# Antibody swaps against a bacterial cyclophilin-like fold protein

The target is a bacterial cyclophilin-like fold protein: MTTTEQNNQTPITLTADGKTIPAELNNSRAARELISRLPYTVDLDRYDHDYCGVMDAPLAYDKQDLKNGWKNGEIAFAADGSYFAILYKDEEISAQFGNLVTLGELCQDPLVMETLPARISLTIDLN

The starting antibody Fv, numbered sequentially along each chain, is: VH: QVQLVQSGGGLVKPGGSLRLSCAASGFTGPSPYMSWIRQAPGKGLEWVSDIRGSGGTTEYADFVKGRLTISRDNVKNSMYLHMNSLRVEDTAVYYCARHHFSNIVWGQGTLVTVSA VL: EIVMTQSPGTLSLSPGETATLSCRASQMVNEYEVAWYQQRRGQAPRLLIYGADIRMTDTPDRFRGSGSGTDFILTISRLEPEDFAVYYCQYTENGTQTFGQGTKLEIK

Structure prediction before any mutation:
Amino acid sequence: MTTTEQNNQTPITLTADGKTIPAELNNSRAARELISRLPYTVDLDRYDHDYCGVMDAPLAYDKQDLKNGWKNGEIAFAADGSYFAILYKDEEISAQFGNLVTLGELCQDPLVMETLPARISLTIDLN
Amino acid sequence: QVQLVQSGGGLVKPGGSLRLSCAASGFTGPSPYMSWIRQAPGKGLEWVSDIRGSGGTTEYADFVKGRLTISRDNVKNSMYLHMNSLRVEDTAVYYCARHHFSNIVWGQGTLVTVSA
Amino acid sequence: EIVMTQSPGTLSLSPGETATLSCRASQMVNEYEVAWYQQRRGQAPRLLIYGADIRMTDTPDRFRGSGSGTDFILTISRLEPEDFAVYYCQYTENGTQTFGQGTKLEIK
């Protein structure tokens, strides 16, 4: 049995370049605020470790939800600069990038992100 | 070892032009955000310009007003500041900075002196 | 347009003391965009604190940031000789950066 209620996760769909990528958002304050804005579209560029782009407005978050670095596949909010990010590789060196607010994670191999163009328009919606 | 290596500074007369360069090394690709910050002798830090994203979205401080142009070359992993119509008050050390979230790498600074 | 005003301009203290540096925004700001920089003589600035109170991994725990709204504080406990430098607060918004004018922390 896989239930969002049991894990306190919200299933979402990420759509870009005609591809659909399943993901889940957690129950953090920032994730709940993102959910309230769905469907949401953000322009992302590919960088060394991630796709990220500036959100229209920052997400409010609880300080206890900050985590240094990432695990590959995590979806996060970077408060410094208001970035929405999908961190898809290089978790072993992620601590140097500071604290991020983890919003959730991809529900498939994070390397799927390498099949996307360097610049995408990502639409985030409830599953 | 990562670093930003700056070049292109020097002495120019008022009305002159310079191009400052900022080359990133030790990085495998571009960053989401790069900026120029200057500091006049004995004065505080002053933001000049920045460039974001692969499309090169730019922002400029009000005092720049078309005299300075930022650009980036993502293949060469480099950023430039084209400076025109320079004035004595533009005399400063110019720093480039490369940002990826809270990770910030600074260049060593390059001195621009504008004097008759 | 947001202005960041620091006080005092100069703070004279001895090693071992506690420094309190203030930064005031001209209007309400998002604390997540407030940072503190240290600049030692002859060096590029160094980010100490971001998000108003989050230390960089190489920032000693004697550096503490606080504040929200319009008033932000950097507190430096048990001052070490290397802490005598200039400190800048910074606010960023929509791809722009605004620095305070700086507070010089000098040895009494």
């Amino acid at each position: 049995m896989t239930t969002t209620e049991q894990n306190n996760q919200t299933p979402i769909t990420l759509t870009a370049d005609g591809k659909t990528i399943p993901a889940e958002l957690n129950n953090s304050r920032a994730a709940r605020e993102l959910i309230s804005r769905l469907p949401y579209t953000v322009d992302l560029d590919r960088y060394d470790h991630d796709y990220c782009g500036v959100m229209d407005a920052p997400l409010a978050y609880d300080k206890q939800d900050l985590k240094n670095g990432w695990k590959n596949g995590e979806i996060a909010f970077a408060a410094d600069g208001s970035y929405f990010a999908i961190l898809y590789k290089d978790e072993e060196i992620s601590a140097q990038f500071g604290n991020l607010v983890t919003l959730g994670e991809l529900c498939q191999d994070p390397l799927v992100m390498e099949t996307l163009p360097a610049r995408i328009s990502l639409t985030i919606d409830l599953n | 070892q990562v670093q930003l290596v700056q070049s292109g500074g020097g002495l120019v007369k008022p009305g002159g032009s310079l191009r400052l360069s900022c080359a990133a090394s030790g990085f495998t690709g571009p960053s989401p955000y790069m900026s120029w910050i200057r500091q006049a002798p004995g004065k505080g830090l002053e933001w000049v310009s920045d460039i974001r994203g692969s499309g090169g979205t730019t922002e400029y401080a009000d005092f720049v007003k078309g005299r300075l142009t930022i650009s980036r070359d993502n293949v060469k992993n480099s950023m430039y500041l084209h400076m025109n119509s320079l004035r004595v008050e533009d005399t400063a050390v110019y720093y480039c900075a490369r940002h990826h979230f809270s990770n910030i790498v600074w260049g060593q600074g390059t001195l621009v002196t504008v004097s008759a | 347009e947001i202005v960041m005003t620091q006080s005092p301009g100069t703070l004279s203290l001895s090693p071992g003391e506690t420094a309190t540096l203030s930064c005031r925004a001209s209007q309400m700001v998002n604390e997540y965009e407030v940072a503190w920089y240290q600049q030692r003589r002859g060096q590029a600035p160094r980010l100490l604190i971001y998000g108003a109170d989050i230390r960089m991994t190489d920032t000693p725990d004697r550096f503490r940031g606080s504040g929200s709204g319009t008033d932000f504080i950097l507190t430096i406990s048990r001052l070490e000789p290397e802490d005598f430098a200039v400190y800048y607060c910074q606010y960023t918004e929509n791809g722009t950066q605004t620095f305070g004018q700086g507070t010089k922390l000098e040895i009494k």

All structures and effects on binding described here come from computation, not from experiment.

## Heavy Phe101Pro / light Tyr32Ile

This mutant drastically underperforms the parent sequence in silico. In the parent, heavy Phe101 of CDR-H3 nestles among the target's Asp50, Cys52, Ala78, Tyr83, Ala85, Leu87, Phe97 and Leu100, while light Tyr32 of CDR-L1 rests against target Tyr61 and Ala79. The mutant cannot be placed reliably. Proline probably fails to fill that largely hydrophobic pocket, though either swap could contribute. Both are dropped.

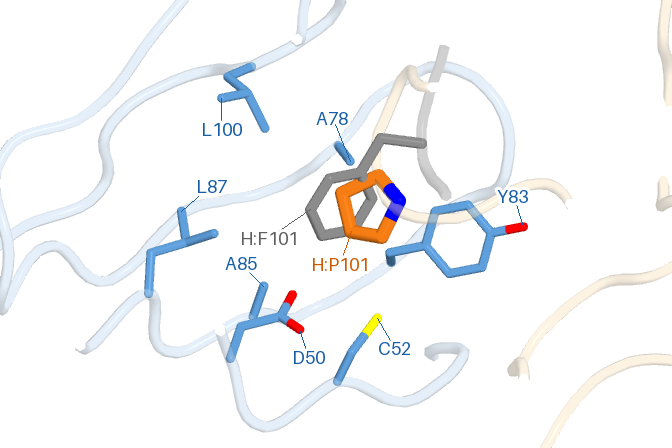
Heavy Phe101Pro is shown near target Cys52, Tyr83, Leu87 and Leu100, with the old side chain gray, the new one orange and target residues blue. These views use one predicted model apiece and draw its polar contacts as dashes; the text goes by what most predictions agree on, which may be fewer bonds.

## Heavy Ser54Asn / heavy His100Phe

The pair underperforms by a wide margin and is discarded. In CDR-H2, heavy Asn54 keeps the backbone hydrogen bond to target Asp45 but loses serine's side-chain bond. In CDR-H3, heavy Phe100 still touches target Phe97 but cannot hydrogen-bond to Asp50 as histidine does. The antibody shifts, and heavy Phe101 also leaves target Asp50. Depriving that carboxylate of a partner may be costly.

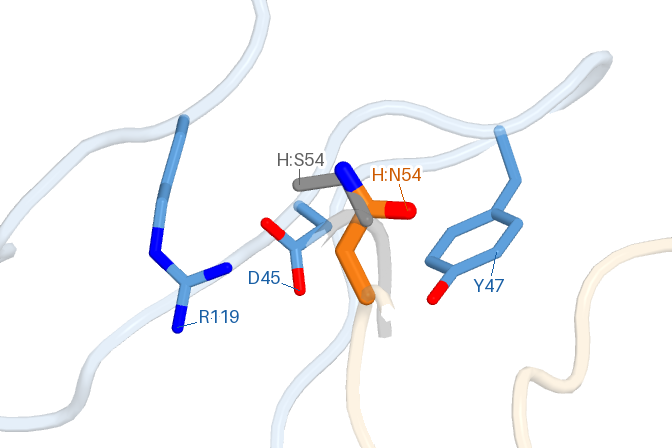
Heavy Ser54Asn is shown with target Asp45, Tyr47 and Arg119.

## Heavy Pro32Lys / light Asn30Asp

This mutant underperforms in silico, so the parent stays. Heavy Lys32, in CDR-H1, retains proline's contacts with target Tyr47, Cys52 and Tyr83 and adds a salt bridge to Asp50. Light position 30 has no lasting contact in either form. Heavy Gly29 loses its backbone bond to target Asp48. A long, charged side chain may suit this aromatic patch poorly, although the swaps are not tested separately.

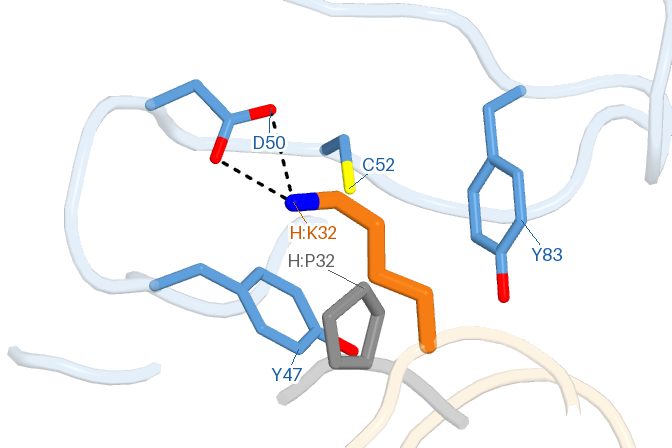
Heavy Pro32Lys is shown with target Tyr47, Asp50, Cys52 and Tyr83.

## Heavy Gly55Asp

The swap underperforms and is set aside. Neither residue at this CDR-H2 position engages the target consistently, yet heavy Gly29 loses its bond to target Asp48 and heavy Pro32 leaves Cys52. The effect looks indirect, perhaps because glycine permits a loop shape that aspartate resists.

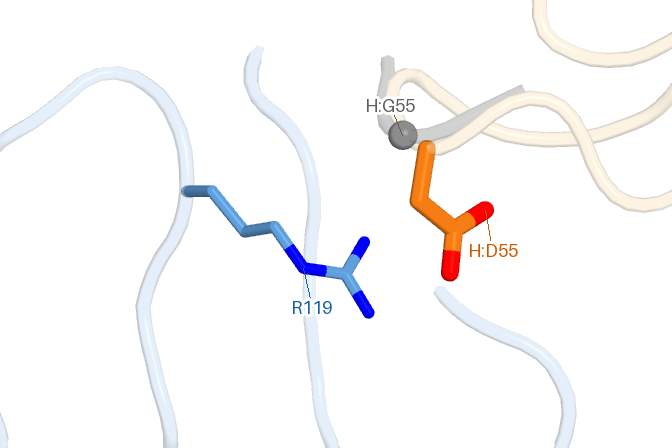
Heavy Gly55Asp is shown with target Arg119.

## Heavy Tyr33Gln

This mutant outperforms the parent sequence in silico and replaces it. Heavy Tyr33, in CDR-H1, only grazes target Tyr83, whereas glutamine hydrogen-bonds to it. The slimmer, flexible amide plausibly reaches a bonding geometry that the rigid ring cannot.

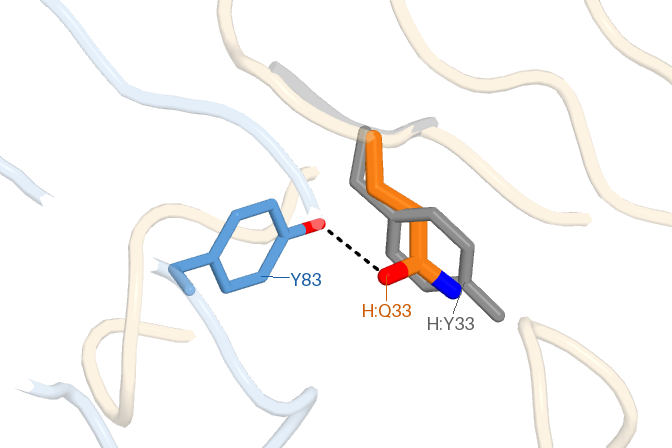
Heavy Tyr33Gln is shown with target Tyr83.

## Heavy Ser54Glu

The mutant performs about level with the parent, which is retained. Heavy Glu54 gives up serine's side-chain hydrogen bonds to target Asp45 and Arg119 and brings a negative charge close to Asp45. Its backbone bond to Asp45 survives, suggesting that the main chain matters more here than the side chain.

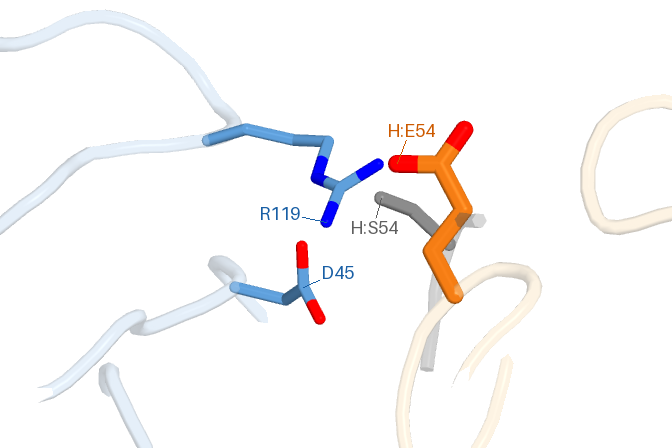
Heavy Ser54Glu is shown with target Asp45 and Arg119.

## Heavy Phe101Leu / light Tyr50Arg

Together these swaps underperform severely, and neither is kept. Of phenylalanine's pocket contacts, heavy Leu101 retains only target Leu87; it now touches Trp70 and Phe97 and forms a backbone bond with Gly98. At light position 50, in the framework, arginine trades tyrosine's bond to the target Asn99 backbone for a bond to Asn68 and contact with Gly98. Both sites rearrange, so the loss cannot be assigned to leucine alone.

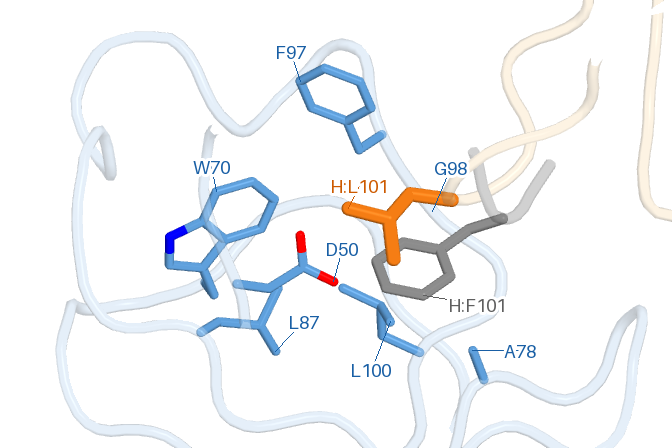
Heavy Phe101Leu is shown with target residues including Trp70, Leu87, Phe97 and Gly98.

## Heavy Pro32Ser

On its own, this swap greatly underperforms in silico and is rejected. Heavy Pro32 lies against Tyr47, Cys52 and Tyr83 on the target's strands, but with serine no dependable binding arrangement emerges. A small, polar side chain probably offers too little nonpolar surface for this patch.

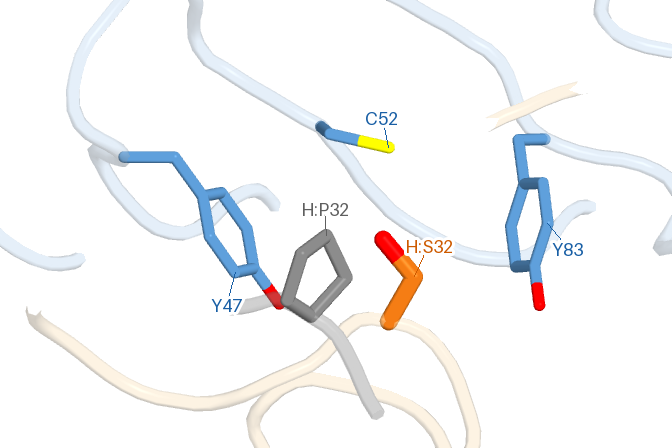
Heavy Pro32Ser is shown with target Tyr47, Cys52 and Tyr83.

## Light Asp53Ile

Computed performance is essentially unchanged, and the parent stands. Isoleucine removes the CDR-L2 salt bridge to target Lys63 and makes no lasting contact itself, while heavy Ser102 gains a hydrogen bond to target Asp80. The bridge appears dispensable, or its loss is offset.

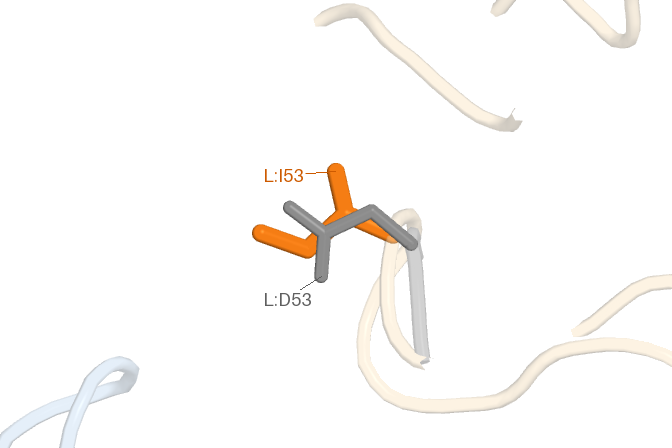
Light Asp53Ile is shown with the old binder laid onto the new pose and no target residue near enough to draw.

## Heavy Gly53Leu / heavy His100Tyr

This mutant roughly matches the parent and is not adopted. In CDR-H2, heavy Leu53 leans on target Asp45 and Tyr47, which glycine only brushes. Heavy Tyr100 preserves the Asp50 hydrogen bond and Phe97 contact, touches Tyr47 and His49, and bonds to the His49 backbone. Unlike phenylalanine, tyrosine can donate a hydrogen bond, which may explain its tolerance. Losses in CDR-H1 may cancel these gains: heavy Thr28 loses its bond to target Asp48, and heavy Pro32 leaves Cys52 and Tyr83.

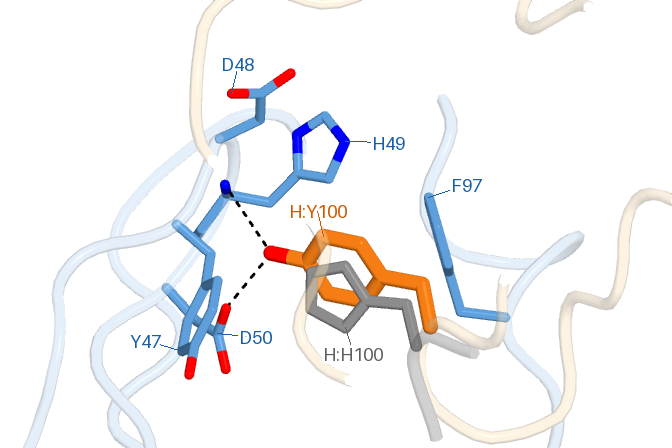
Heavy His100Tyr is shown with target Tyr47, Asp48, His49, Asp50 and Phe97.

## Heavy Arg52Pro

Proline underperforms in silico, so arginine remains. Heavy Arg52, in CDR-H2, lies against target Val54, whereas proline merely skims Val54 and Tyr83. Nearby, heavy Ser54 finds new contacts but loses its bond to target Arg119. Proline's short reach and constrained backbone may both disturb the loop's fit.

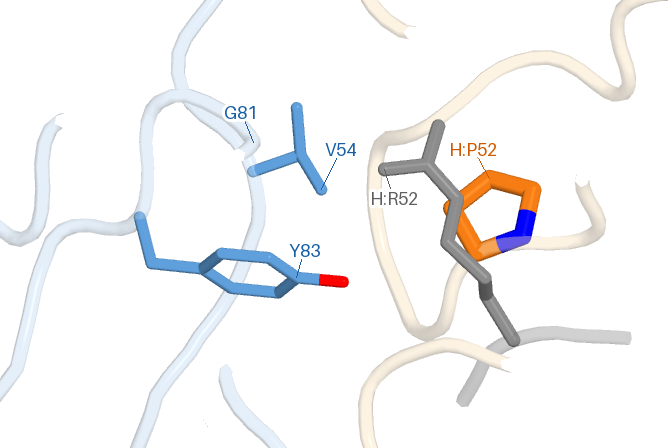
Heavy Arg52Pro is shown with target Val54, Gly81 and Tyr83.

## Heavy Pro32Val / light Tyr32Asp

The double mutant outperforms the parent sequence and becomes the new parent. Heavy Val32 keeps the contacts with target Tyr47, Cys52 and Tyr83, consistent with a preference for compact, nonpolar side chains. Light Asp32 maintains tyrosine's contact with target Tyr61, adds a hydrogen bond to it and touches Ala79. Heavy His100 gains contact with target Tyr47, although heavy Gln33 loses its Tyr83 bond and heavy Arg52 leaves Val54. The credit belongs to the pair, since neither swap is tested alone.

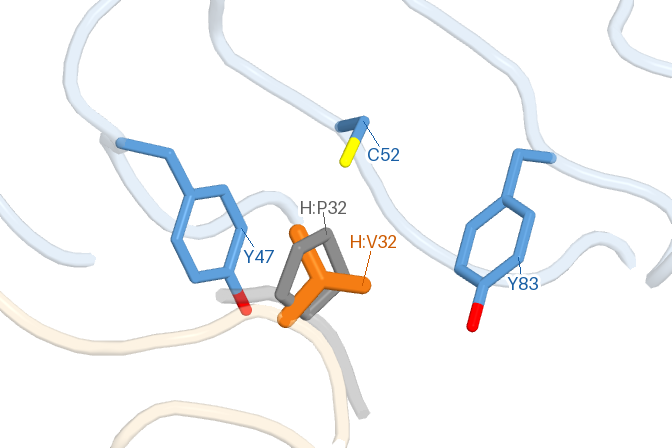
Heavy Pro32Val is shown with target Tyr47, Cys52 and Tyr83.

## Light Tyr50Arg

Tested alone, this swap heavily underperforms and is discarded. Light Arg50 bonds to target Asn68 and Asn99 and touches Gly98, but tyrosine's bond to the Asn99 backbone disappears. Heavy His100 leaves target Tyr47 and heavy Phe101 leaves Ala85. Despite new bonds elsewhere, arginine seems to unsettle CDR-H3. It could therefore account for much of the earlier loss seen alongside heavy Phe101Leu.

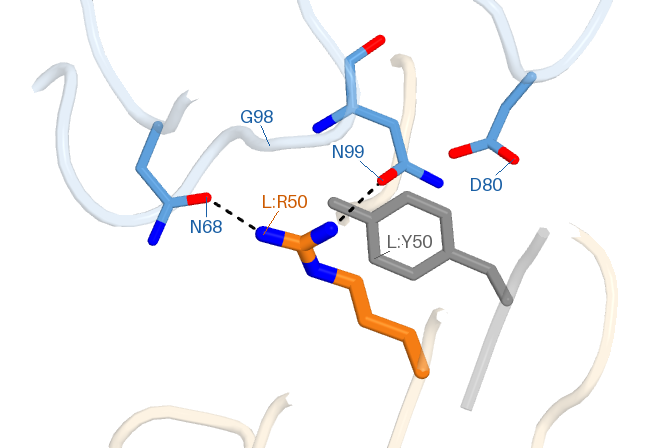
Light Tyr50Arg is shown with target Asn68, Asp80, Gly98 and Asn99.

## Heavy Ser31Arg / light Asp53Glu

This pair falls far below the parent in silico and is dropped. In CDR-H1, heavy Ser31 only grazes target Tyr47, while arginine forms a salt bridge with Asp45. Light Glu53 loses aspartate's bridge to target Lys63, but light Glu31 gains one. These contacts do not explain so large a decline. Because isoleucine was tolerated at light position 53, heavy Arg31 is the likelier, though unproven, cause.

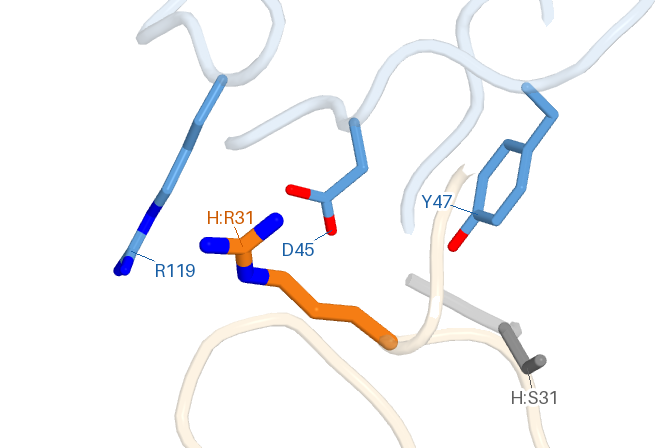
Heavy Ser31Arg is shown with target Asp45, Tyr47 and Arg119, with the old binder laid onto the new pose.

## Heavy Gly29Thr

The mutant neither outperforms nor underperforms appreciably, leaving the parent in place. In CDR-H1, glycine only brushes target Asp48, and threonine makes no persistent contact. Heavy Pro30, Val32 and Phe101 slip from target Tyr47, Cys52 and Ala85, respectively, without an evident predicted cost.

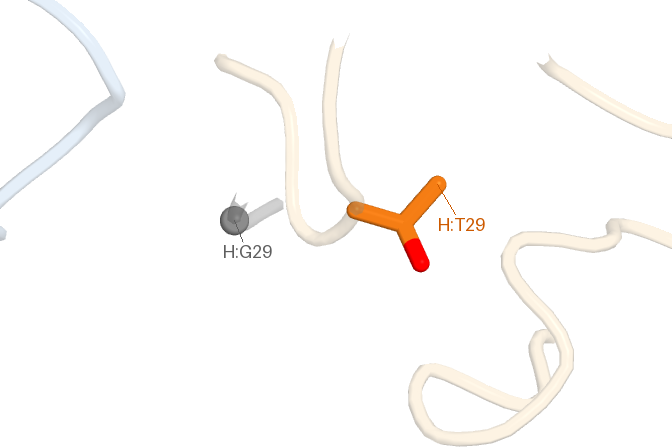
Heavy Gly29Thr is shown with the old binder laid onto the new pose and no target residue within drawing distance.

## Heavy Ser54Ala

Alanine performs on a par with serine in silico and is not carried forward. Heavy Ala54 loses the side-chain bonds to target Asp45 and Arg119, but its backbone bonds to Asp45 and Tyr47. Together with the glutamate result, this suggests a permissive position and points toward heavy His100Phe as the more damaging partner of heavy Ser54Asn.

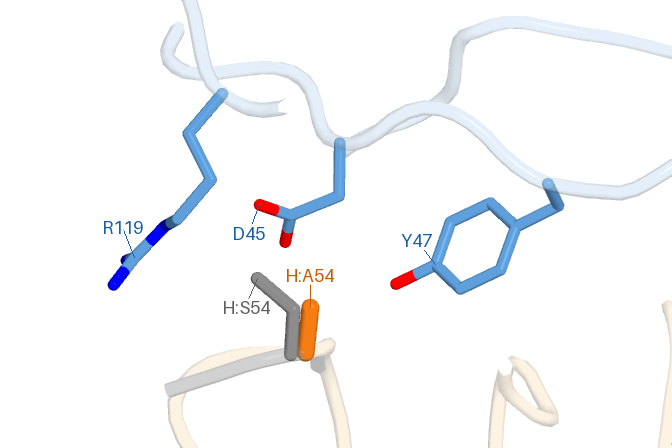
Heavy Ser54Ala is shown with target Asp45, Tyr47 and Arg119.

## The resulting antibody

The best design overall carries heavy Pro32Val / heavy Tyr33Gln / light Tyr32Asp. It outperforms the starting antibody in silico, with a confidently predicted interface.

Its sequence is: VH: QVQLVQSGGGLVKPGGSLRLSCAASGFTGPSVQMSWIRQAPGKGLEWVSDIRGSGGTTEYADFVKGRLTISRDNVKNSMYLHMNSLRVEDTAVYYCARHHFSNIVWGQGTLVTVSA VL: EIVMTQSPGTLSLSPGETATLSCRASQMVNEDEVAWYQQRRGQAPRLLIYGADIRMTDTPDRFRGSGSGTDFILTISRLEPEDFAVYYCQYTENGTQTFGQGTKLEIK

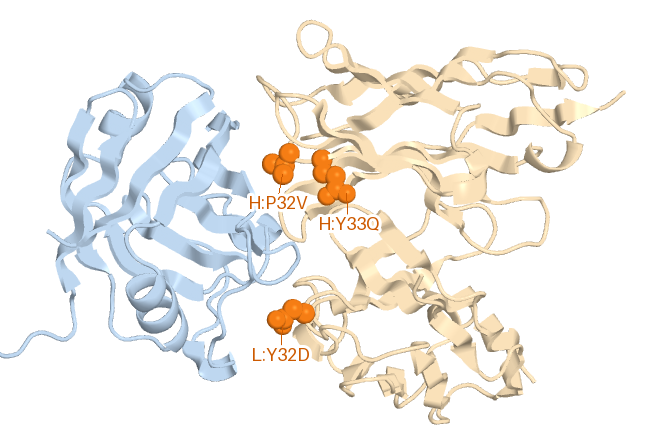
The final complex is shown with the target pale blue, the binder pale orange and side chains that differ from the start as orange spheres.

## What the target wants from a binder

The predictions favor a nonpolar core. Heavy Phe101 fills the pocket formed by target Cys52, Ala78, Tyr83, Ala85, Leu87 and Leu100, although it is never swapped alone. Heavy position 32 suits a compact valine or proline against target Tyr47, Cys52 and Tyr83.

Around this core, they favor particular polar partners: a hydrogen-bond donor such as histidine at heavy position 100 for target Asp50, and light Tyr50 for the Asn99 backbone. Light Asp32 beside target Tyr61 is favored in combination with heavy Val32. Glutamine is preferred to tyrosine at heavy position 33, although its bond to target Tyr83 is absent from the final model. Heavy positions 29 and 54 and light position 53 tolerate some change.

The predictions argue against heavy Ser32, Pro52 and Asp55 and light Arg50, and less certainly against heavy Arg31, Lys32, Phe100 and Pro101. Both mutants whose swapped residue forms a new salt bridge underperform, so preserving the core's fit appears more useful than adding charge around it.